Substitutions in a helical minibinder directed at a predicted nucleotidyltransferase

Target, a predicted nucleotidyltransferase from Eubacteriales (possibly one domain of it): MVQTNAVKENINKLINDLQKKNIRVSYIVLYGSHAKGRAGKDSDIDIAVISPDFGQNPLNDSKVVYKSIFNLDIEPNFDVKTFSLEEFEKNNHYFVKEIKRTGKKIYPSV

Starting minibinder, 65 residues: MSAIELIRQFKIEFRIAVREFRAALKRKIKEKGADKKKRRRKGFRLIVKLRKNSIEELFWELENQ

Predicted structure:
Amino acid sequence: MVQTNAVKENINKLINDLQKKNIRVSYIVLYGSHAKGRAGKDSDIDIAVISPDFGQNPLNDSKVVYKSIFNLDIEPNFDVKTFSLEEFEKNNHYFVKEIKRTGKKIYPSV
Amino acid sequence: MSAIELIRQFKIEFRIAVREFRAALKRKIKEKGADKKKRRRKGFRLIVKLRKNSIEELFWELENQ
């Protein structure tokens, strides 16, 4: 499990930047090897970003998140998937079921 | 829509998204005055990730056609 203070701080920065762009963030889910505590060497951190403002153009949704990561000068070790809230709640995407099964919701933190 | 036409349209939208992303990266690098080589390397890694996402999304679309 990867939930270091540095990762949490970068996630908070990302959420704040997305919200400044009028993108509401419903959930951020950590999944993959980092969620299982098996991250090797310099493996990327797999995260899913779920927003009711995503879903119309998945390529643009991913672009927006990666642009925020770059503008914030965050180390590009996040591997990002984006989903609409509807896709996530209804398991309406090929990765959503697996992310729900293996992942940990790290935002909201409560 | 045929699979060939779906692939062609997806390539066009991907090129547009990458072009917009690269333009934003160039503006950010120029404005910051930071280590241009390091910032360019970070930007390239993010473009590679965006390409991976787009290929995965294309396969999803083709499977659910």

The target site centres on a helical face bearing L59, S62, K63, Y66, K67 and F70. Beside it lie loop residues D44, D73, E75 and P76, a strand running from F78 to K81, and a patch formed by H93, Y94 and F95. The binder meets this surface with two helices. All structures and binding outcomes here are computer predictions, not measurements. Each candidate is compared with the parent sequence, the best design up to that point, and every substitution is in the binder.

1. K49I/E56Q alters two charged residues on helix 2. K49 forms a salt bridge with target D44 and lies against Y66 and F78, while E56 pairs with target K81. Computed binding goes down sharply. The candidate cannot be placed reliably, but neither new side chain is charged, so the loss of the salt bridges is a plausible cause.

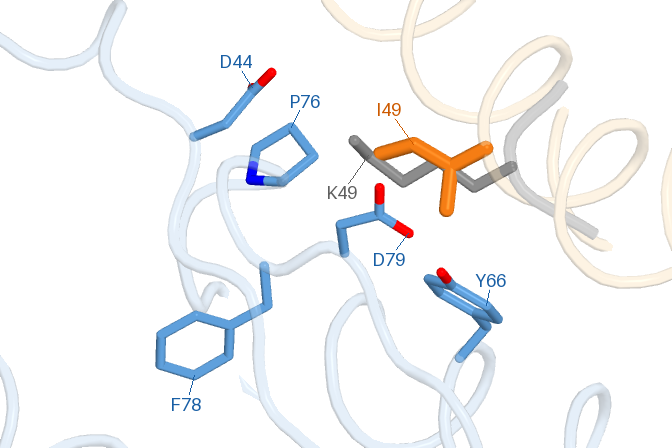
K49I beside target D44, Y66 and F78, with the old side chain gray, the new one orange and target residues blue, as in all close-ups. Only one of the repeated predictions is pictured each time, with dashes for its possible hydrogen bonds; the discussion ignores those that don't recur across predictions.

2. In E20K/K52H, the original E20 on helix 1 pairs with target K63, and K52 on helix 2 with target D79. Predicted binding is much weaker, and the binding geometry is uncertain. Lysine at 20 would face a like charge, and a mostly neutral histidine would be a poor partner for D79.

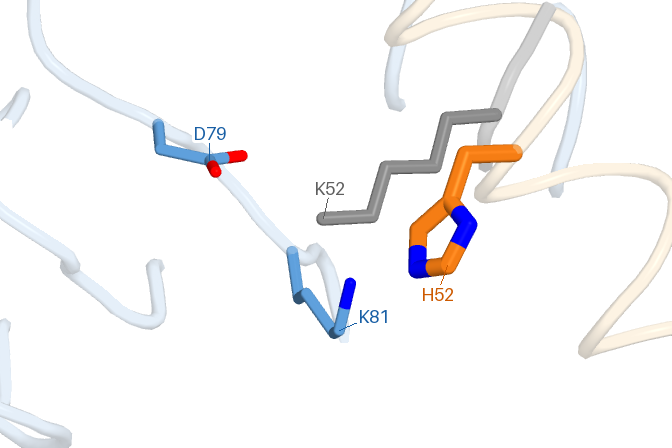
K52H with target D79 and K81.

3. L46F/K49Q replaces the leucine seated among target Y66, I69, F70 and P76, along with the lysine that reaches D44. The candidate scores below the parent sequence. No dependable arrangement emerges; the ring may crowd the leucine's site, and glutamine cannot supply the charge.

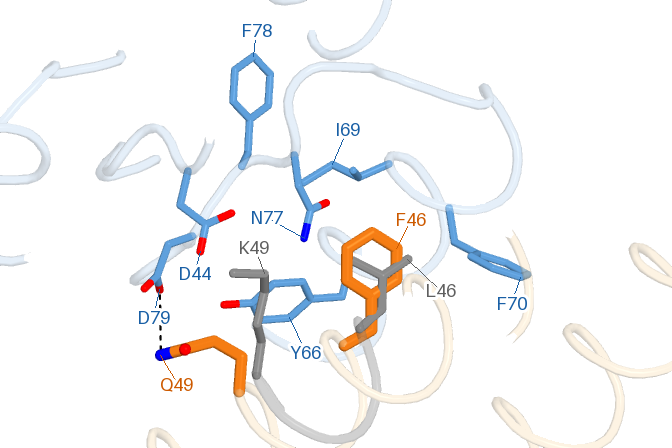
L46F/K49Q amid target D44, Y66, I69, F70 and F78.

4. I29W/K49L enlarges a helix 1 residue that touches target F70 and puts a hydrophobic side chain in place of the partner of D44. This is a far poorer predicted binder. Its contacts are unresolved, though leucine at 49 would leave that acidic residue without its counter-charge.

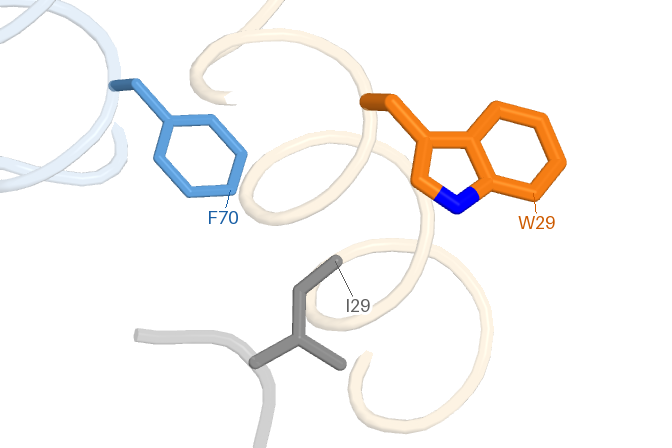
I29W near target F70, overlaid on the parent's pose.

5. L25V/W60T shortens residues at opposite ends of the interface: L25 rests on target F70, and W60 on H93 and Y94. Computed binding drops steeply, with no trustworthy placement. Both replacements probably cover less of the target's rings, and both are β-branched, which helices tend to disfavor.

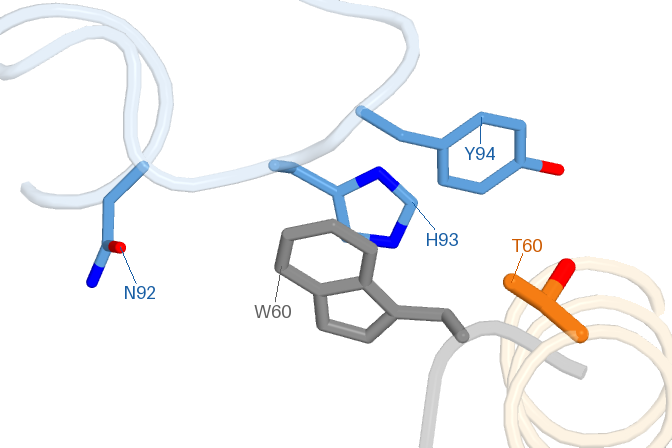
W60T near target N92, H93 and Y94, overlaid on the parent's pose.

6. N53G/E57V changes two polar residues on helix 2. N53 hydrogen-bonds to target S62 and the V80 backbone, while E57 touches P58 and hydrogen-bonds to H93. The candidate scores far below the parent. The complex is poorly defined, but neither replacement can make those side-chain bonds, and glycine may loosen the helix.

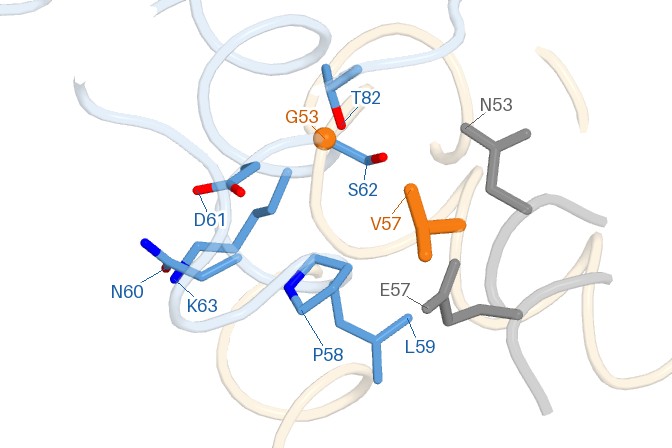
N53G/E57V near target P58, L59 and S62, overlaid on the parent's pose.

7. K42R/E57D preserves both charges. K42 lies against target F70 and P76 and pairs with D73, and E57 reaches P58 and H93. Predicted binding is weaker. With no reliable structure the cause is unclear, although side-chain shape and length may matter alongside charge.

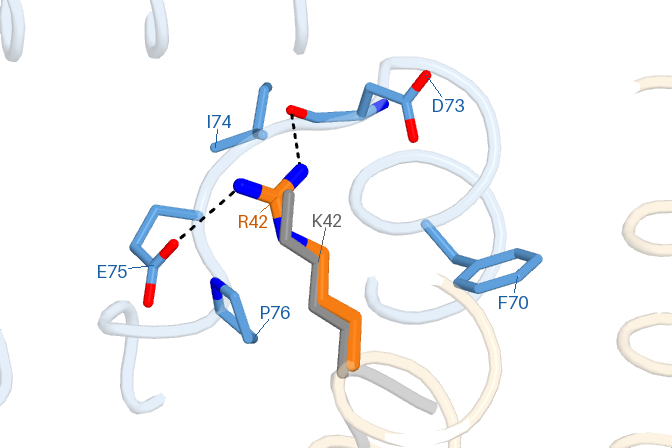
K42R with target F70, D73, E75 and P76.

8. I29F/K49A sets an aromatic ring where isoleucine touches target F70 and trims the lysine spanning Y66, F78 and D44. Computed binding goes down by a wide margin, and the binder's position is uncertain. Alanine would surrender both the salt bridge and most of the packing at 49.

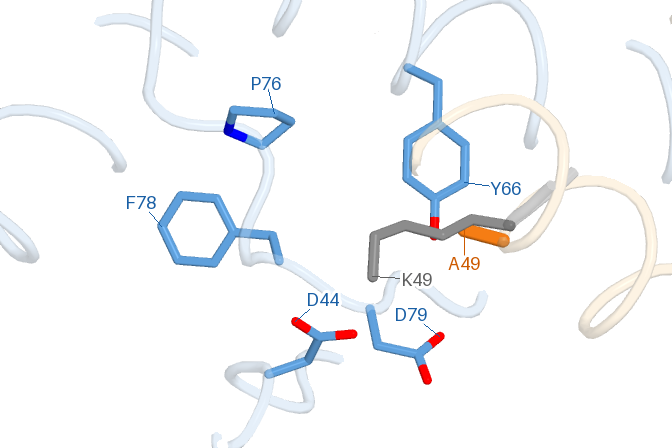
K49A with target D44, Y66 and F78.

9. N53Y/W60V exchanges the asparagine bonded to target S62 and V80 for a large ring, and the tryptophan on H93 and Y94 for a small side chain. The result is a much poorer predicted binder with no convincing fit. Tyrosine may be too bulky and valine too short. None of the candidates so far displaces the starting sequence.

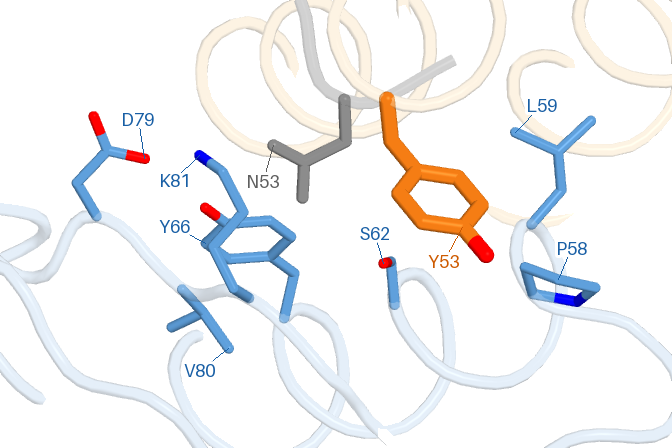
N53Y near target S62, Y66 and V80, overlaid on the parent's pose.

10. E20D/K38R shortens the acid paired with target K63 and replaces a helix 2 lysine that has no persistent target contact. Predicted binding is stronger. D20 keeps the salt bridge and also nestles against K63, R38 pairs with target D73, and binder K42 gains a hydrogen bond to the D73 backbone. Either substitution could be responsible, since each complements the local charge. This candidate becomes the parent sequence.

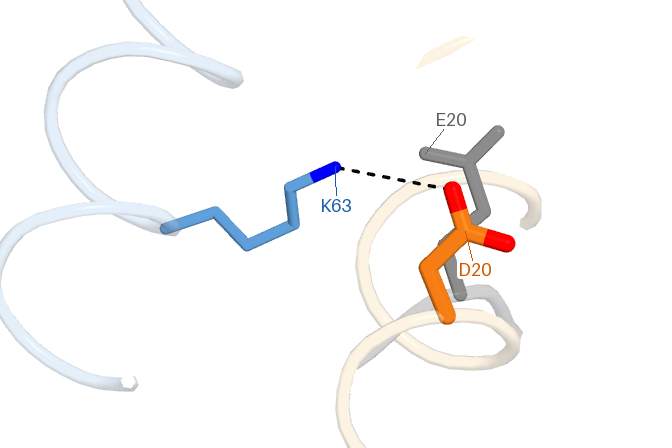
E20D with target K63.

11. F21E/R39L removes a helix 1 ring lying across target K63, Y66 and K67, and a helix 2 arginine that pairs with D73 and contacts F70, including its backbone. Computed binding goes down. E21 touches only F70, L39 merely grazes it, and binder A24 and I29 lose their contacts. New polar bonds elsewhere apparently do not repay the lost packing and salt bridge.

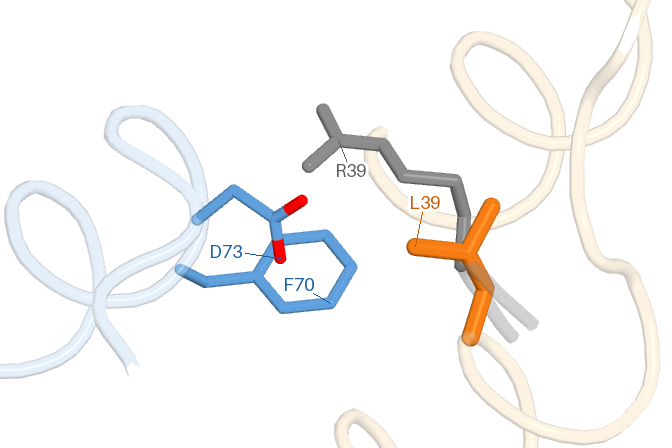
R39L with target F70 and D73.

12. G43M/E57V replaces a helix 2 glycine that scarcely reaches target F70 and the glutamate resting on P58. The candidate scores far above the parent. M43 now packs against F70, as does binder A24, although I29 leaves it; V57 only brushes P58. Methionine plausibly fills a gap beside the ring and steadies the helix, but its effect is not isolated. E57V also appears in candidate 6, so its partner substitution or background evidently matters. Both substitutions are carried forward.

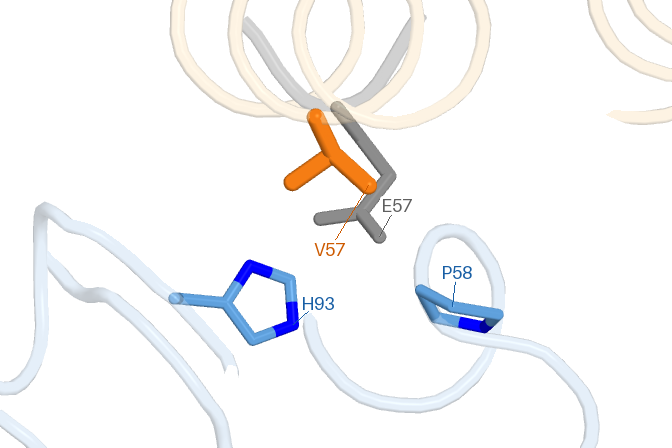
E57V with target P58 and H93.

13. K49H/E56R alters the lysine paired with target D44 and reverses the charge of the glutamate that pairs with K81 and touches F95. Predicted binding is far weaker. H49 contacts D44, Y66 and D79 and bonds to the P76 backbone, yet forms no salt bridge. R56 sits close to the like-charged K81. Lost attraction and added repulsion probably both contribute.

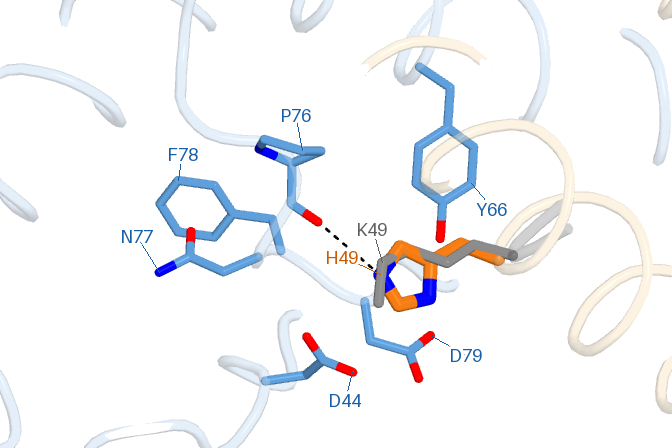
K49H with target D44, Y66, P76 and D79.

14. K49R/L50I keeps the positive charge facing target D44 and swaps the leucine on S62, K63 and Y66 for its isomer. Computed binding falls heavily. No credible structure is available to explain this; the broader arginine tip or the branching of isoleucine may disturb a close fit around Y66.

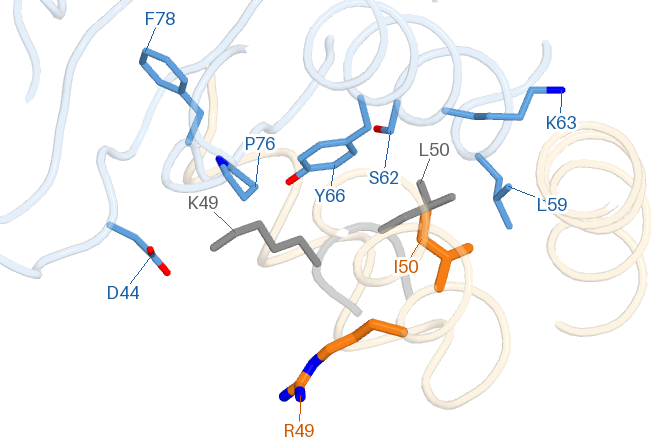
K49R/L50I near target D44, S62, K63 and Y66, overlaid on the parent's pose.

15. K28N/K49M neutralizes two lysines. K28 on helix 1 contacts target F70 and N71 and now pairs with D73, while K49 pairs with D44. The candidate is a far poorer predicted binder. N28 retains only F70, and M49 touches D44 and Y66 without a charge; binder D20 also loses its salt bridge to K63. Methionine resembles the lysine stem, which suggests that packing alone is insufficient at 49, though K28N shares the possible blame.

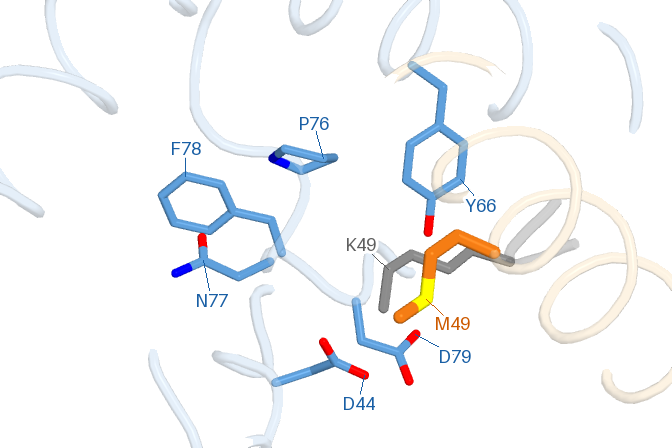
K49M with target D44, Y66 and F78.

16. L46F/E56H enlarges the leucine among target Y66, I69, F70 and P76 and replaces the partner of K81. It scores far below the parent. F46 touches N77 instead of P76, binder K42 and R45 also lose P76, and H56 makes no lasting contact. The ring may push helix 2 off this loop, adding to the loss of the K81 salt bridge.

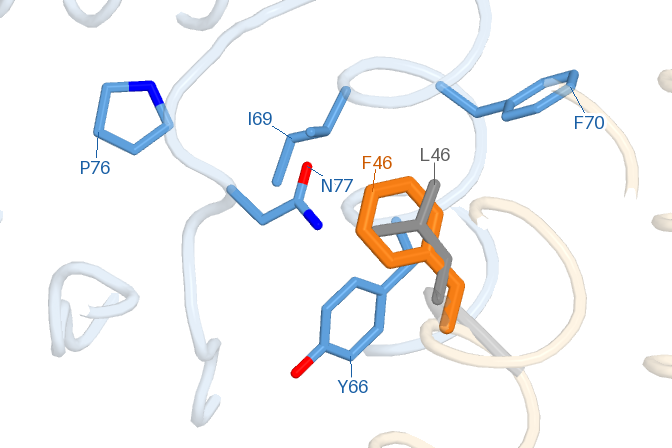
L46F with target Y66, I69, F70, P76 and N77.

17. L50F/K52A enlarges the leucine on target S62, K63 and Y66 and truncates the lysine paired with D79. Predicted binding is much weaker. F50 keeps the same neighbors, but A52 no longer engages the target, and binder S54 loses L59. The missing salt bridge is a likely cause, perhaps compounded by crowding from the ring.

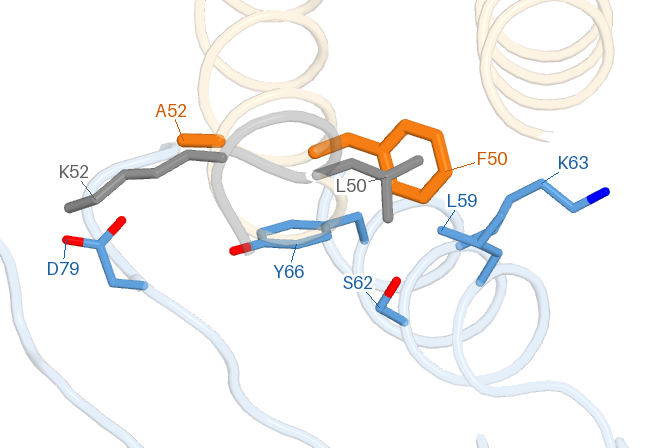
L50F/K52A with target S62, K63, Y66 and D79.

18. F21L/I55L replaces the ring now resting on target Y66 and K67, and a helix 2 isoleucine without steady target contact. Computed binding goes up. L21 lies against K63 and K67, and binder D20 gains a salt bridge to K67, while L55 stays out of the interface. The smaller leucine may let D20 approach both lysines, and L55 may favor the helix; their effects cannot be separated. Both are retained.

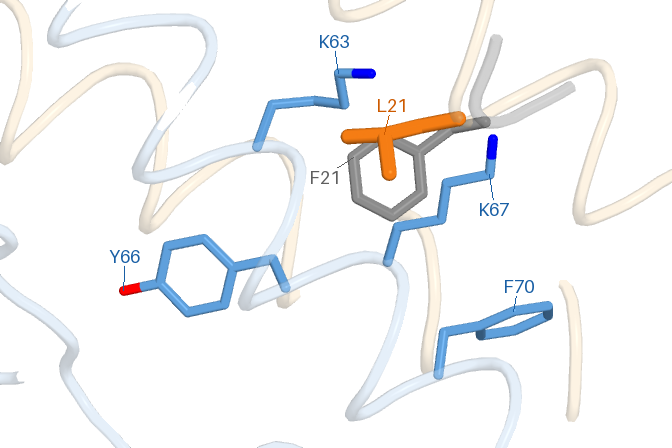
F21L with target K63, Y66, K67 and F70.

The best design overall is candidate 18, which carries E20D/F21L/K38R/G43M/I55L/E57V. It is a far better predicted binder than the starting sequence, and its interface is modelled with confidence.

Final sequence: MSAIELIRQFKIEFRIAVRDLRAALKRKIKEKGADKKRRRRKMFRLIVKLRKNSLEVLFWELENQ

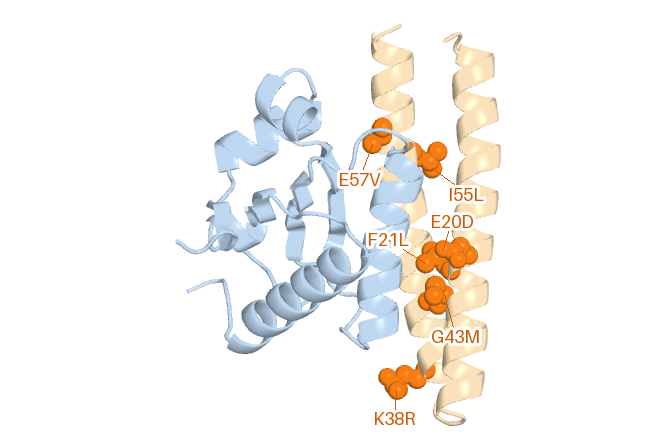
The final complex, with the target pale blue, the binder pale orange and side chains that differ from the start as orange spheres.

The predictions favor a hydrophobic center bordered by matched charges, with the caveat that every substitution was tested in a pair. In the center, binder L25, M43 and L46 cover target F70, L46 and L50 flank Y66, and F10 and F14 meet L59. Leucine suits 46 and 50, and also 21, where it rests on the stems of target K63 and K67. At the far end, a large aromatic residue at binder position 60 covers target H93 and Y94.

Around this center, the modelled interface favors acids at binder positions 20 and 56, facing target K63 and K67 and target K81, respectively. It favors basic residues at 28, 39 and 42, facing target D73 and E75, and lysines at 49 and 52, facing D44 and D79. K49 has the most repeated support, since every candidate replacing it, even with arginine, is a poorer predicted binder. A modest hydrogen-bonding side chain suits 53, where asparagine finally bonds to target Y66 and D79. The changes to avoid, on these predictions, are neutralizing or reversing the paired charges, introducing aromatic bulk at 29, 46, 50 or 53, and shrinking W60.